Designing a minibinder against phosphatidylglycerophosphatase C

The target is phosphatidylglycerophosphatase C from Burkholderiales, possibly a single domain of it, with this sequence: MTDRVIVAFDFDGTITTSDSFRAFMLDAAGATRFALAALRCLPWLIGIAPGWSQRGPTKARFLLAALGAVRREKLEAAAQRFAQTRLLDLLRPEMLVRIREHQALGHEVVLVSASPSVYLRQWAPTVGIETVLASELEWRDGVYTGHLAGRNCWGPEKVARLRAWWGEKAPATLYAYGDSRGDREMAQLANYAWIRGEAPLPPLLPTGGFGATA

Its binding site is a mostly helical, hydrophobic surface with several charged residues.

The 70-residue binder starts as: GLSPEELERLAQRAVRLVRRLMAGGSTSFFDDEDLQELAGDLPFDVAALSDAEKAAVVKRGYQLEQERLQ

Here is the predicted structure of the unmutated complex.
């Protein structure tokens, strides 16, 4: 494992053309419940700019407003349907090719996303991605509480989640693919980093590029 | 309380935010532009609204959105 190459992919904006949580909520709740939930979340939306509210917990409240205290198996069924249907419409084909290129070189691809794991874990295996480091919903006795379990997987938390996941088996080479400010810390950690709109995709070197003299 | 004009103005902004969220295209769910549209340049402090005022805005927003969705 001295040659471990890990490839960390952001999801929204990186692999997808637009936000997947919006698409999921429209699919699962429908237009009317989506619209009413957004209006009910108005107090928390007002609070984001002055710092009284945070985007991650507000998304969790939005899900509660739209779907209620839903049972886990019901939400997972909705997530599976979304992952098999509407989510596919969001995927960027060139990024799927890049994922496959990394996998063909024996690199370990992981998702690192602020989106809820519930639908990411339905989709990721269909493209050979085993590990999803994402925002987790809180459940009590099988029922959604309206809160995140732990932190929103964004910014520095993406790095923390990667480090916790690989433990003592840190990669010899890390690639990071991102789209936004929430990917900057992960990109700074990586040997090869890409942020959409800033540079062409990095070349894929047979040895992972870093320490290519091996 | 909010005047009728202030209530209507904030409710219309809330409905526009909903429209932008539903239309998609953004790679972020609550992007900064949408939040600025909701809260910016109002002549009253939206954050200081009472629970009753917030409920009135939501109720008016519901009415406007129901009309739009039909």
């Amino acid at each position: 494992m001295t040659d471990r190459v890990i490839v960390a992919f952001d999801f929204d904006g990186t692999i997808t053309t637009s936000d997947s949580f919006r698409a999921f909520m429209l699919d699962a709740a429908g237009a009317t419940r989506f619209a009413l939930a957004a209006l009910r979340c108005l107090p928390w939306l007002i609070g984001i700019a002055p710092g009284w509210s945070q985007r991650g917990p507000t998304k969790a409240r939005f899900l509660l407003a739209a779907l209620g205290a839903v049972r886990r198996e019901k939400l997972e069924a909705a997530a599976q349907r979304f992952a098999q249907t509407r989510l596919l419409d969001l995927l960027r084909p060139e990024m799927l090719v890049r994922i496959r290129e990394h996998q063909a070189l024996g690199h370990e691809v992981v998702l690192v996303s602020a989106s809820p794991s519930v639908y990411l874990r339905q989709w990721a295996p269909t493209v050979g991605i085993e590990t999803v480091l994402a925002s987790e919903l809180e459940w009590r006795d099988g029922v959604y509480t309206g809160h995140l379990a732990g932190r929103n997987c964004w910014g520095p938390e993406k790095v923390a989640r990667l480090r916790a996941w690989w433990g003592e088996k840190a990669p010899a080479t890390l690639y990071a693919y991102g789209d936004s400010r929430g990917d900057r810390e992960m990109a700074q950690l990586a040997n090869y980093a890409w942020i959409r709109g800033e540079a062409p995709l990095p070349p894929l070197l047979p040895t992972g590029g870093f320490g290519a003299t091996a | 309380g909010l005047s009728p004009e202030e209530l209507e103005r904030l409710a219309q902004r809330a409905v526009r935010l909903v429209r932008r969220l539903m239309a998609g295209g953004s790679t972020s769910f609550f992007d900064d532009e949408d939040l600025q549209e909701l809260a910016g340049d109002l002549p009253f402090d939206v954050a200081a609204l009472s629970d009753a005022e917030k409920a009135a805005v939501v109720k008016r927003g519901y009415q406007l959105e129901q009309e739009r969705l039909q």

All structures and binding outcomes here are computed predictions, not measurements. Each round mutates the best binder so far, called the parent, and is compared with it.

What do p.Val18Met, p.Gly25His and p.Gly61Val do together? Predicted affinity falls. Binder Val18, in the first helix, rests against target Ala35, Ala38 and Leu39, whereas methionine keeps only Leu39. Binder Val61 also meets that leucine, and His25 finds no steady partner. Crowding is plausible, but no mutation is isolated.

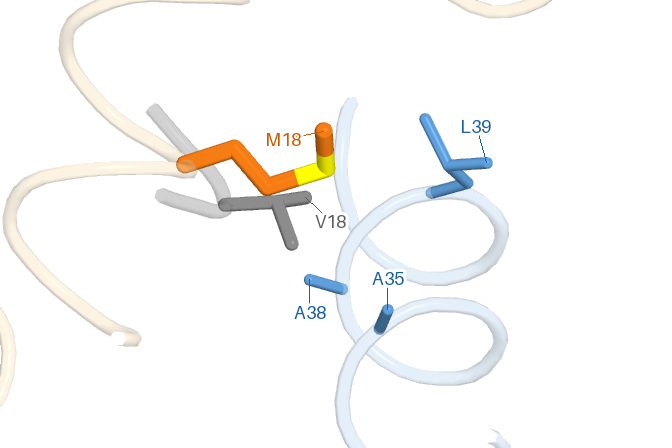
The p.Val18Met site, with the old side chain gray, the new one orange, and target Ala35, Ala38 and Leu39 blue. Throughout, dashed lines are the polar contacts of just the one model drawn; the discussion ignores those that don't recur across predictions.

How does p.Leu21Gln fare? It is expected to enhance affinity greatly, and the variant becomes the parent. Like leucine, this first-helix glutamine touches target Phe34, but it adds a backbone hydrogen bond to target Arg22, previously made by binder Met22. A backbone bond with target Asp19 also passes from binder Ser26 to Thr27. A polar side chain may suit this boundary between hydrophobic and charged surfaces.

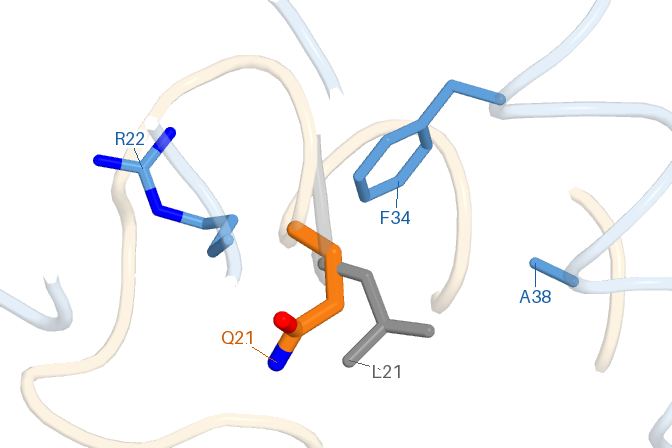
The p.Leu21Gln site with target Arg22, Phe34 and Ala38.

What follows from p.Tyr62Ala, in the third helix? The predicted effect is negative. Tyrosine lies against target Leu36 and Leu39, which alanine hardly reaches, suggesting that the ring provides useful hydrophobic cover.

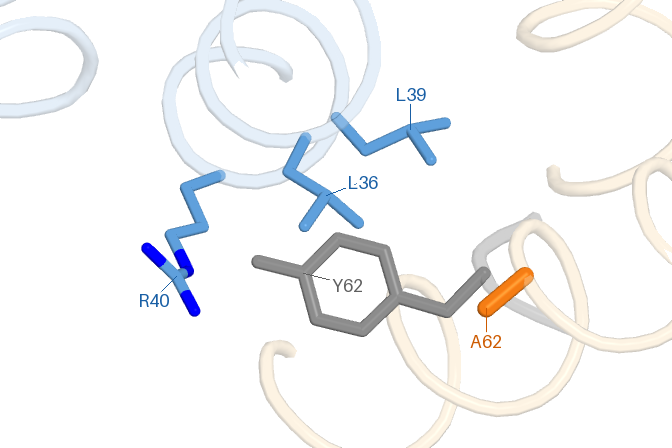
The p.Tyr62Ala site with target Leu36, Leu39 and Arg40.

What about combining p.Ala14Gln, p.Met22Leu and p.Leu69Glu? Predicted affinity falls sharply. Binder position 14 keeps target Leu42 and adds Leu39, but position 22 loses target Leu26 and Ala35, retaining Ala31 and Phe34. Binder position 69 lets go of target Thr32. The lost packing may outweigh the gains, though the blame cannot be apportioned.

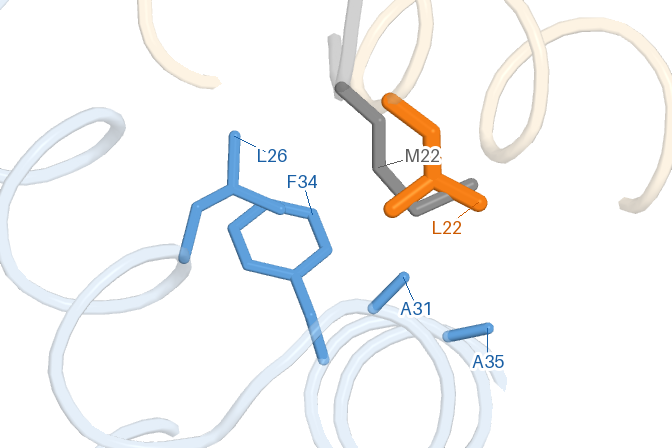
The p.Met22Leu site with target Leu26, Ala31, Phe34 and Ala35.

How does the parent respond to p.Gln21Leu, p.Gly61Ala and p.Glu65Ala? It becomes much less likely to bind, by the model. Binder position 21 loses its bond to target Arg22, and the neighboring backbone bonds revert to their starting arrangement. Binder Ala61 gains packing against target Leu39, while position 65 leaves target Ala35. This fits a preference for glutamine at 21, although the other mutations may contribute.

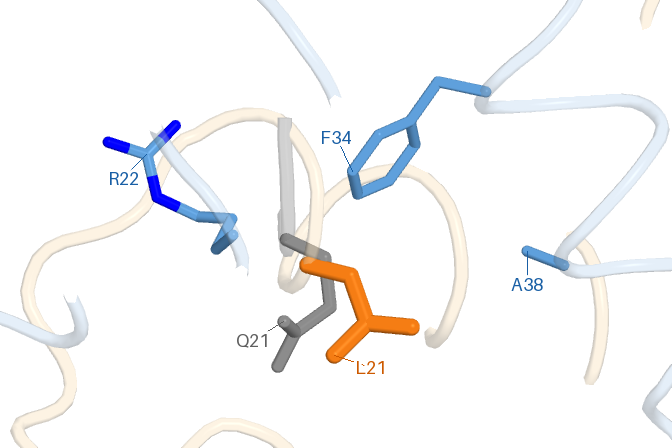
The p.Gln21Leu site with target Arg22, Phe34 and Ala38.

What does p.Asp32His do in the second helix? It is predicted to impair binding. Aspartate forms a salt bridge with target Arg55, whereas the mostly neutral histidine only grazes it. New hydrogen bonds elsewhere apparently do not replace the charge pair.

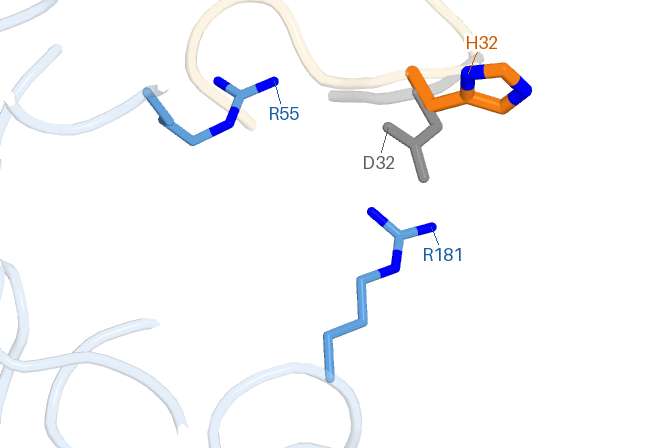
The p.Asp32His site with target Arg55 and Arg181.

What happens with p.Ala14Glu, p.Val18Ala and p.Tyr62Trp? The predicted effect is strongly negative. In the parent, these positions cover target Ala35, Leu36, Ala38, Leu39 and Leu42. The variant cannot be placed reliably, so there are no new contacts to explain the result. Adding charge while reshaping a hydrophobic face may spoil its fit.

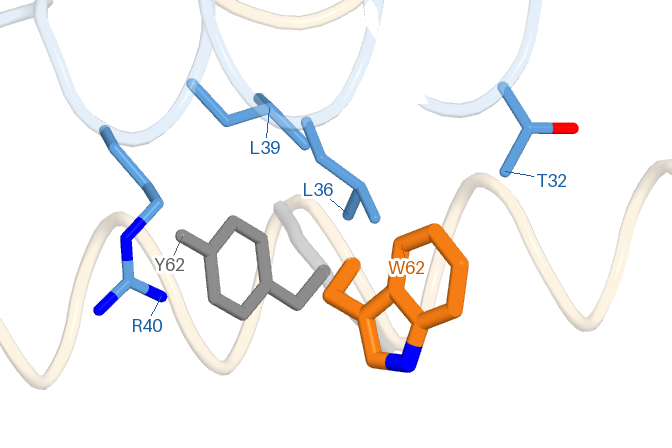
The p.Tyr62Trp site with target Thr32, Leu36, Leu39 and Arg40.

Which way does p.Thr27Lys, in the loop after the first helix, move the prediction? Predicted affinity rises, and this variant becomes the parent. Threonine's backbone bond with target Asp19 disappears, and lysine only brushes target Asp19, Arg22 and Asp179. However, binder Gln21 gains a hydrogen bond to target Arg22, and binder Ser28 settles against target Asp19. These adjustments, or loose attraction to the aspartates, may explain the gain.

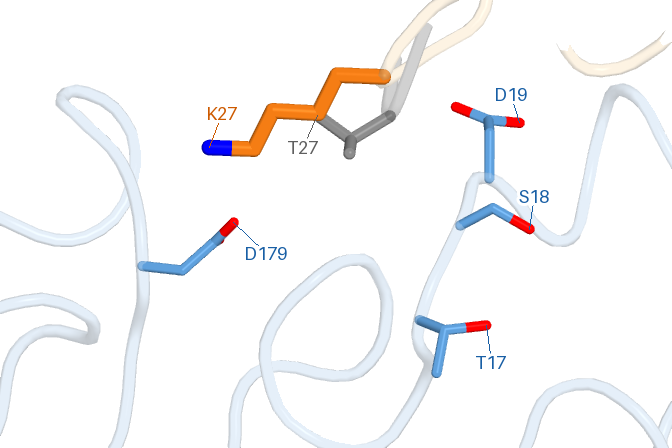
The p.Thr27Lys site with target Thr17, Ser18, Asp19 and Asp179.

What if p.Lys27Glu reverses that charge? It is expected to reduce affinity, even though the backbone bond with target Asp19 returns. Repulsion from the target's aspartates would fit both this result and lysine's advantage over neutral threonine.

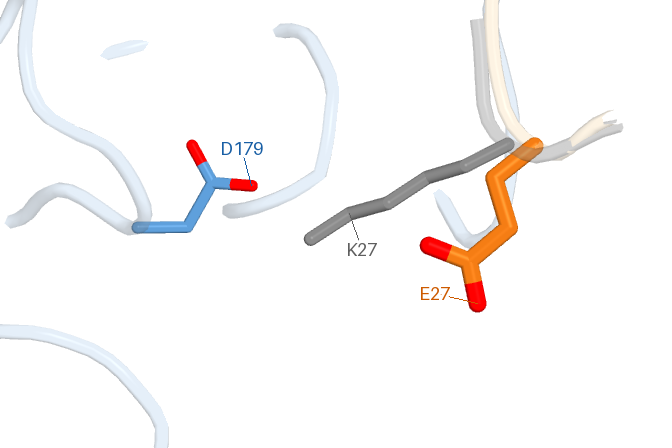
The p.Lys27Glu site with target Asp179.

How do p.Tyr62Arg, p.Glu65Met and p.Gln66Met fare in the third helix? Together they are predicted to impair binding. Binder position 62 keeps target Leu36 but loses Leu39, position 65 loosens against target Ala35, and position 66 loses its faint touch on target Leu36. Thinner packing along this helix is a likely cause.

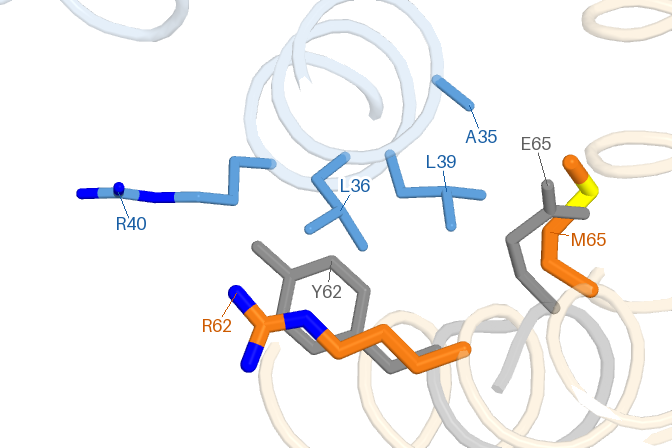
The p.Tyr62Arg and p.Glu65Met sites with target Ala35, Leu36, Leu39 and Arg40.

What comes of p.Gln21Met, p.Phe29Tyr and p.Val58Thr? Predicted affinity falls steeply, and the binder shifts on the target. Its position 21 trades target Arg22 and Phe34 for Ala38 and Leu45. Binder Phe29 had a backbone bond to target Asp19 and nestled among Phe21, Arg22, Lys59 and Phe62; tyrosine keeps only Phe21 and adds Leu45. Binder position 58 loses its packing against target Leu39 and Pro43. The added hydroxyls may suit these sites poorly, but the shift obscures each mutation's role.

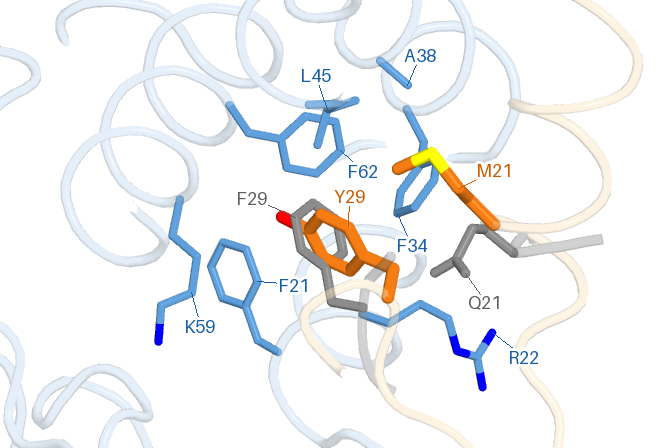
The p.Phe29Tyr and p.Gln21Met sites with target Phe21, Arg22, Phe34, Ala38, Leu45, Lys59 and Phe62.

What is the effect of p.Asp32Glu? The variant is less likely to bind, by the model. Glutamate keeps the negative charge but loses the salt bridge to target Arg55. Alongside the histidine result, this suggests that length matters as well as charge.

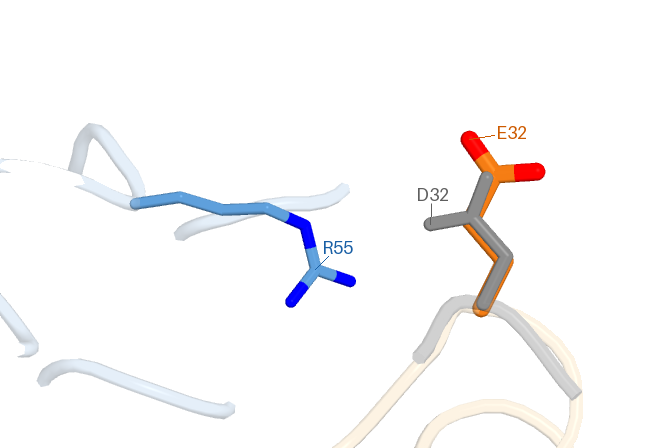
The p.Asp32Glu site with target Arg55.

Where do p.Glu6Asn, p.Glu37Asp and p.Val46Ala lead? They are predicted to improve binding, and all three pass into the parent. Binder positions 6 and 37 have no lasting target contact before or after, and loop position 46 touches target Ile46 with either side chain. The contacts do not explain this gain.

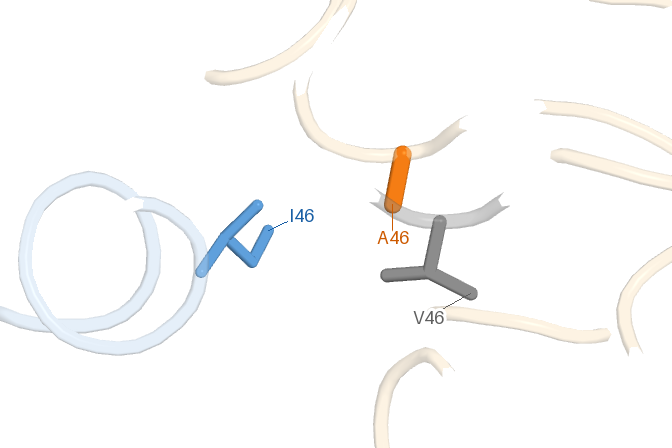
The p.Val46Ala site with target Ile46.

What do p.Lys27Pro, p.Leu35Met and p.Ala46Tyr bring? They are expected to reduce affinity greatly, and no reliable bound arrangement emerges. In the parent, Lys27 lies near target Asp19, binder Leu35 meets target Leu45 and Ile48, and binder Ala46 meets target Ile46. Proline might distort the loop, or the other replacements might clash, but both ideas are conjecture.

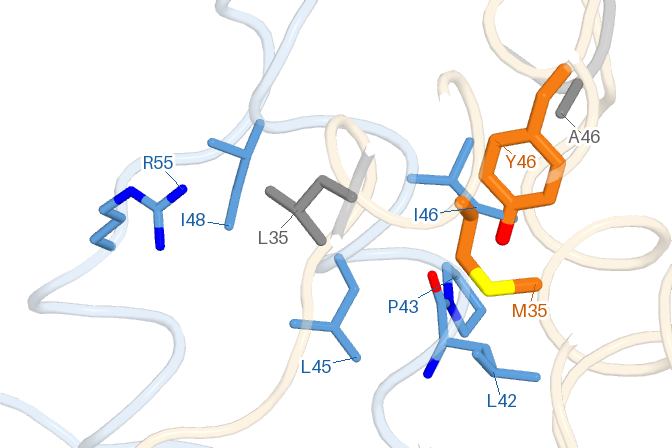
The p.Leu35Met and p.Ala46Tyr sites, laid onto the parent's pose, with target Leu42, Pro43, Leu45, Ile46, Ile48 and Arg55.

What does p.Tyr62Arg do alone? The predicted effect is strongly negative. Arginine again keeps target Leu36 and loses Leu39, and contacts gained elsewhere do not compensate. As with alanine, reduced hydrophobic cover is a likely reason, and nearby target Arg40 may also disfavor the positive charge.

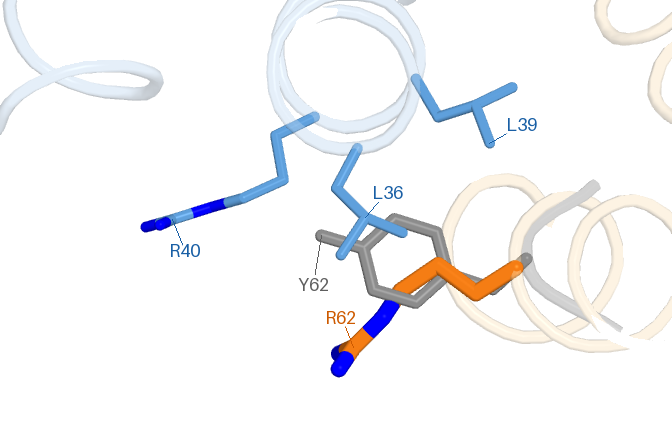
The p.Tyr62Arg site with target Leu36, Leu39 and Arg40.

The best design carries p.Glu6Asn, p.Leu21Gln, p.Thr27Lys, p.Glu37Asp and p.Val46Ala. Its interface is confidently modelled, and its predicted binding is far better than that of the starting design. Its sequence is: GLSPENLERLAQRAVRLVRRQMAGGSKSFFDDEDLQDLAGDLPFDAAALSDAEKAAVVKRGYQLEQERLQ

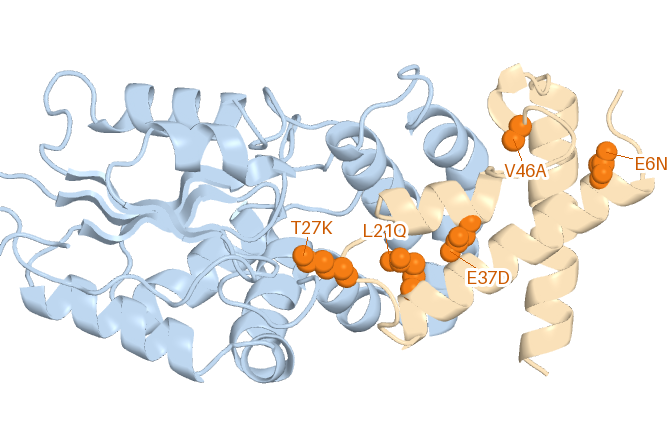
The whole final complex, with the target pale blue, the binder pale orange, and side chains that differ from the start as orange spheres.

For this target, the predictions favor broad hydrophobic coverage. Binder Ala14, Val18, Met22, Val58 and Tyr62 cover the target surface running from Leu26 to Pro43. Binder Phe29 sits against target Phe21 and Phe62, while binder Phe30, Leu35, Leu38 and Ala46 cover target Leu42, Leu45, Ile46 and Ile48. Of these binder residues, only Tyr62 is tested alone, and its ring is preferred to both alanine and arginine. Support for the others comes from contacts or combined mutations.

At the charged part of the site, the predictions favor a binder with glutamine at 21 to hydrogen bond with target Arg22, lysine at 27 near target Asp19 and Asp179, and the short acid aspartate at 32, which pairs with target Arg55 and Arg181 in the final design. They disfavor leucine at binder position 21, glutamate at 27, histidine or glutamate at 32, and combinations that thin the packing or add charge to the hydrophobic face.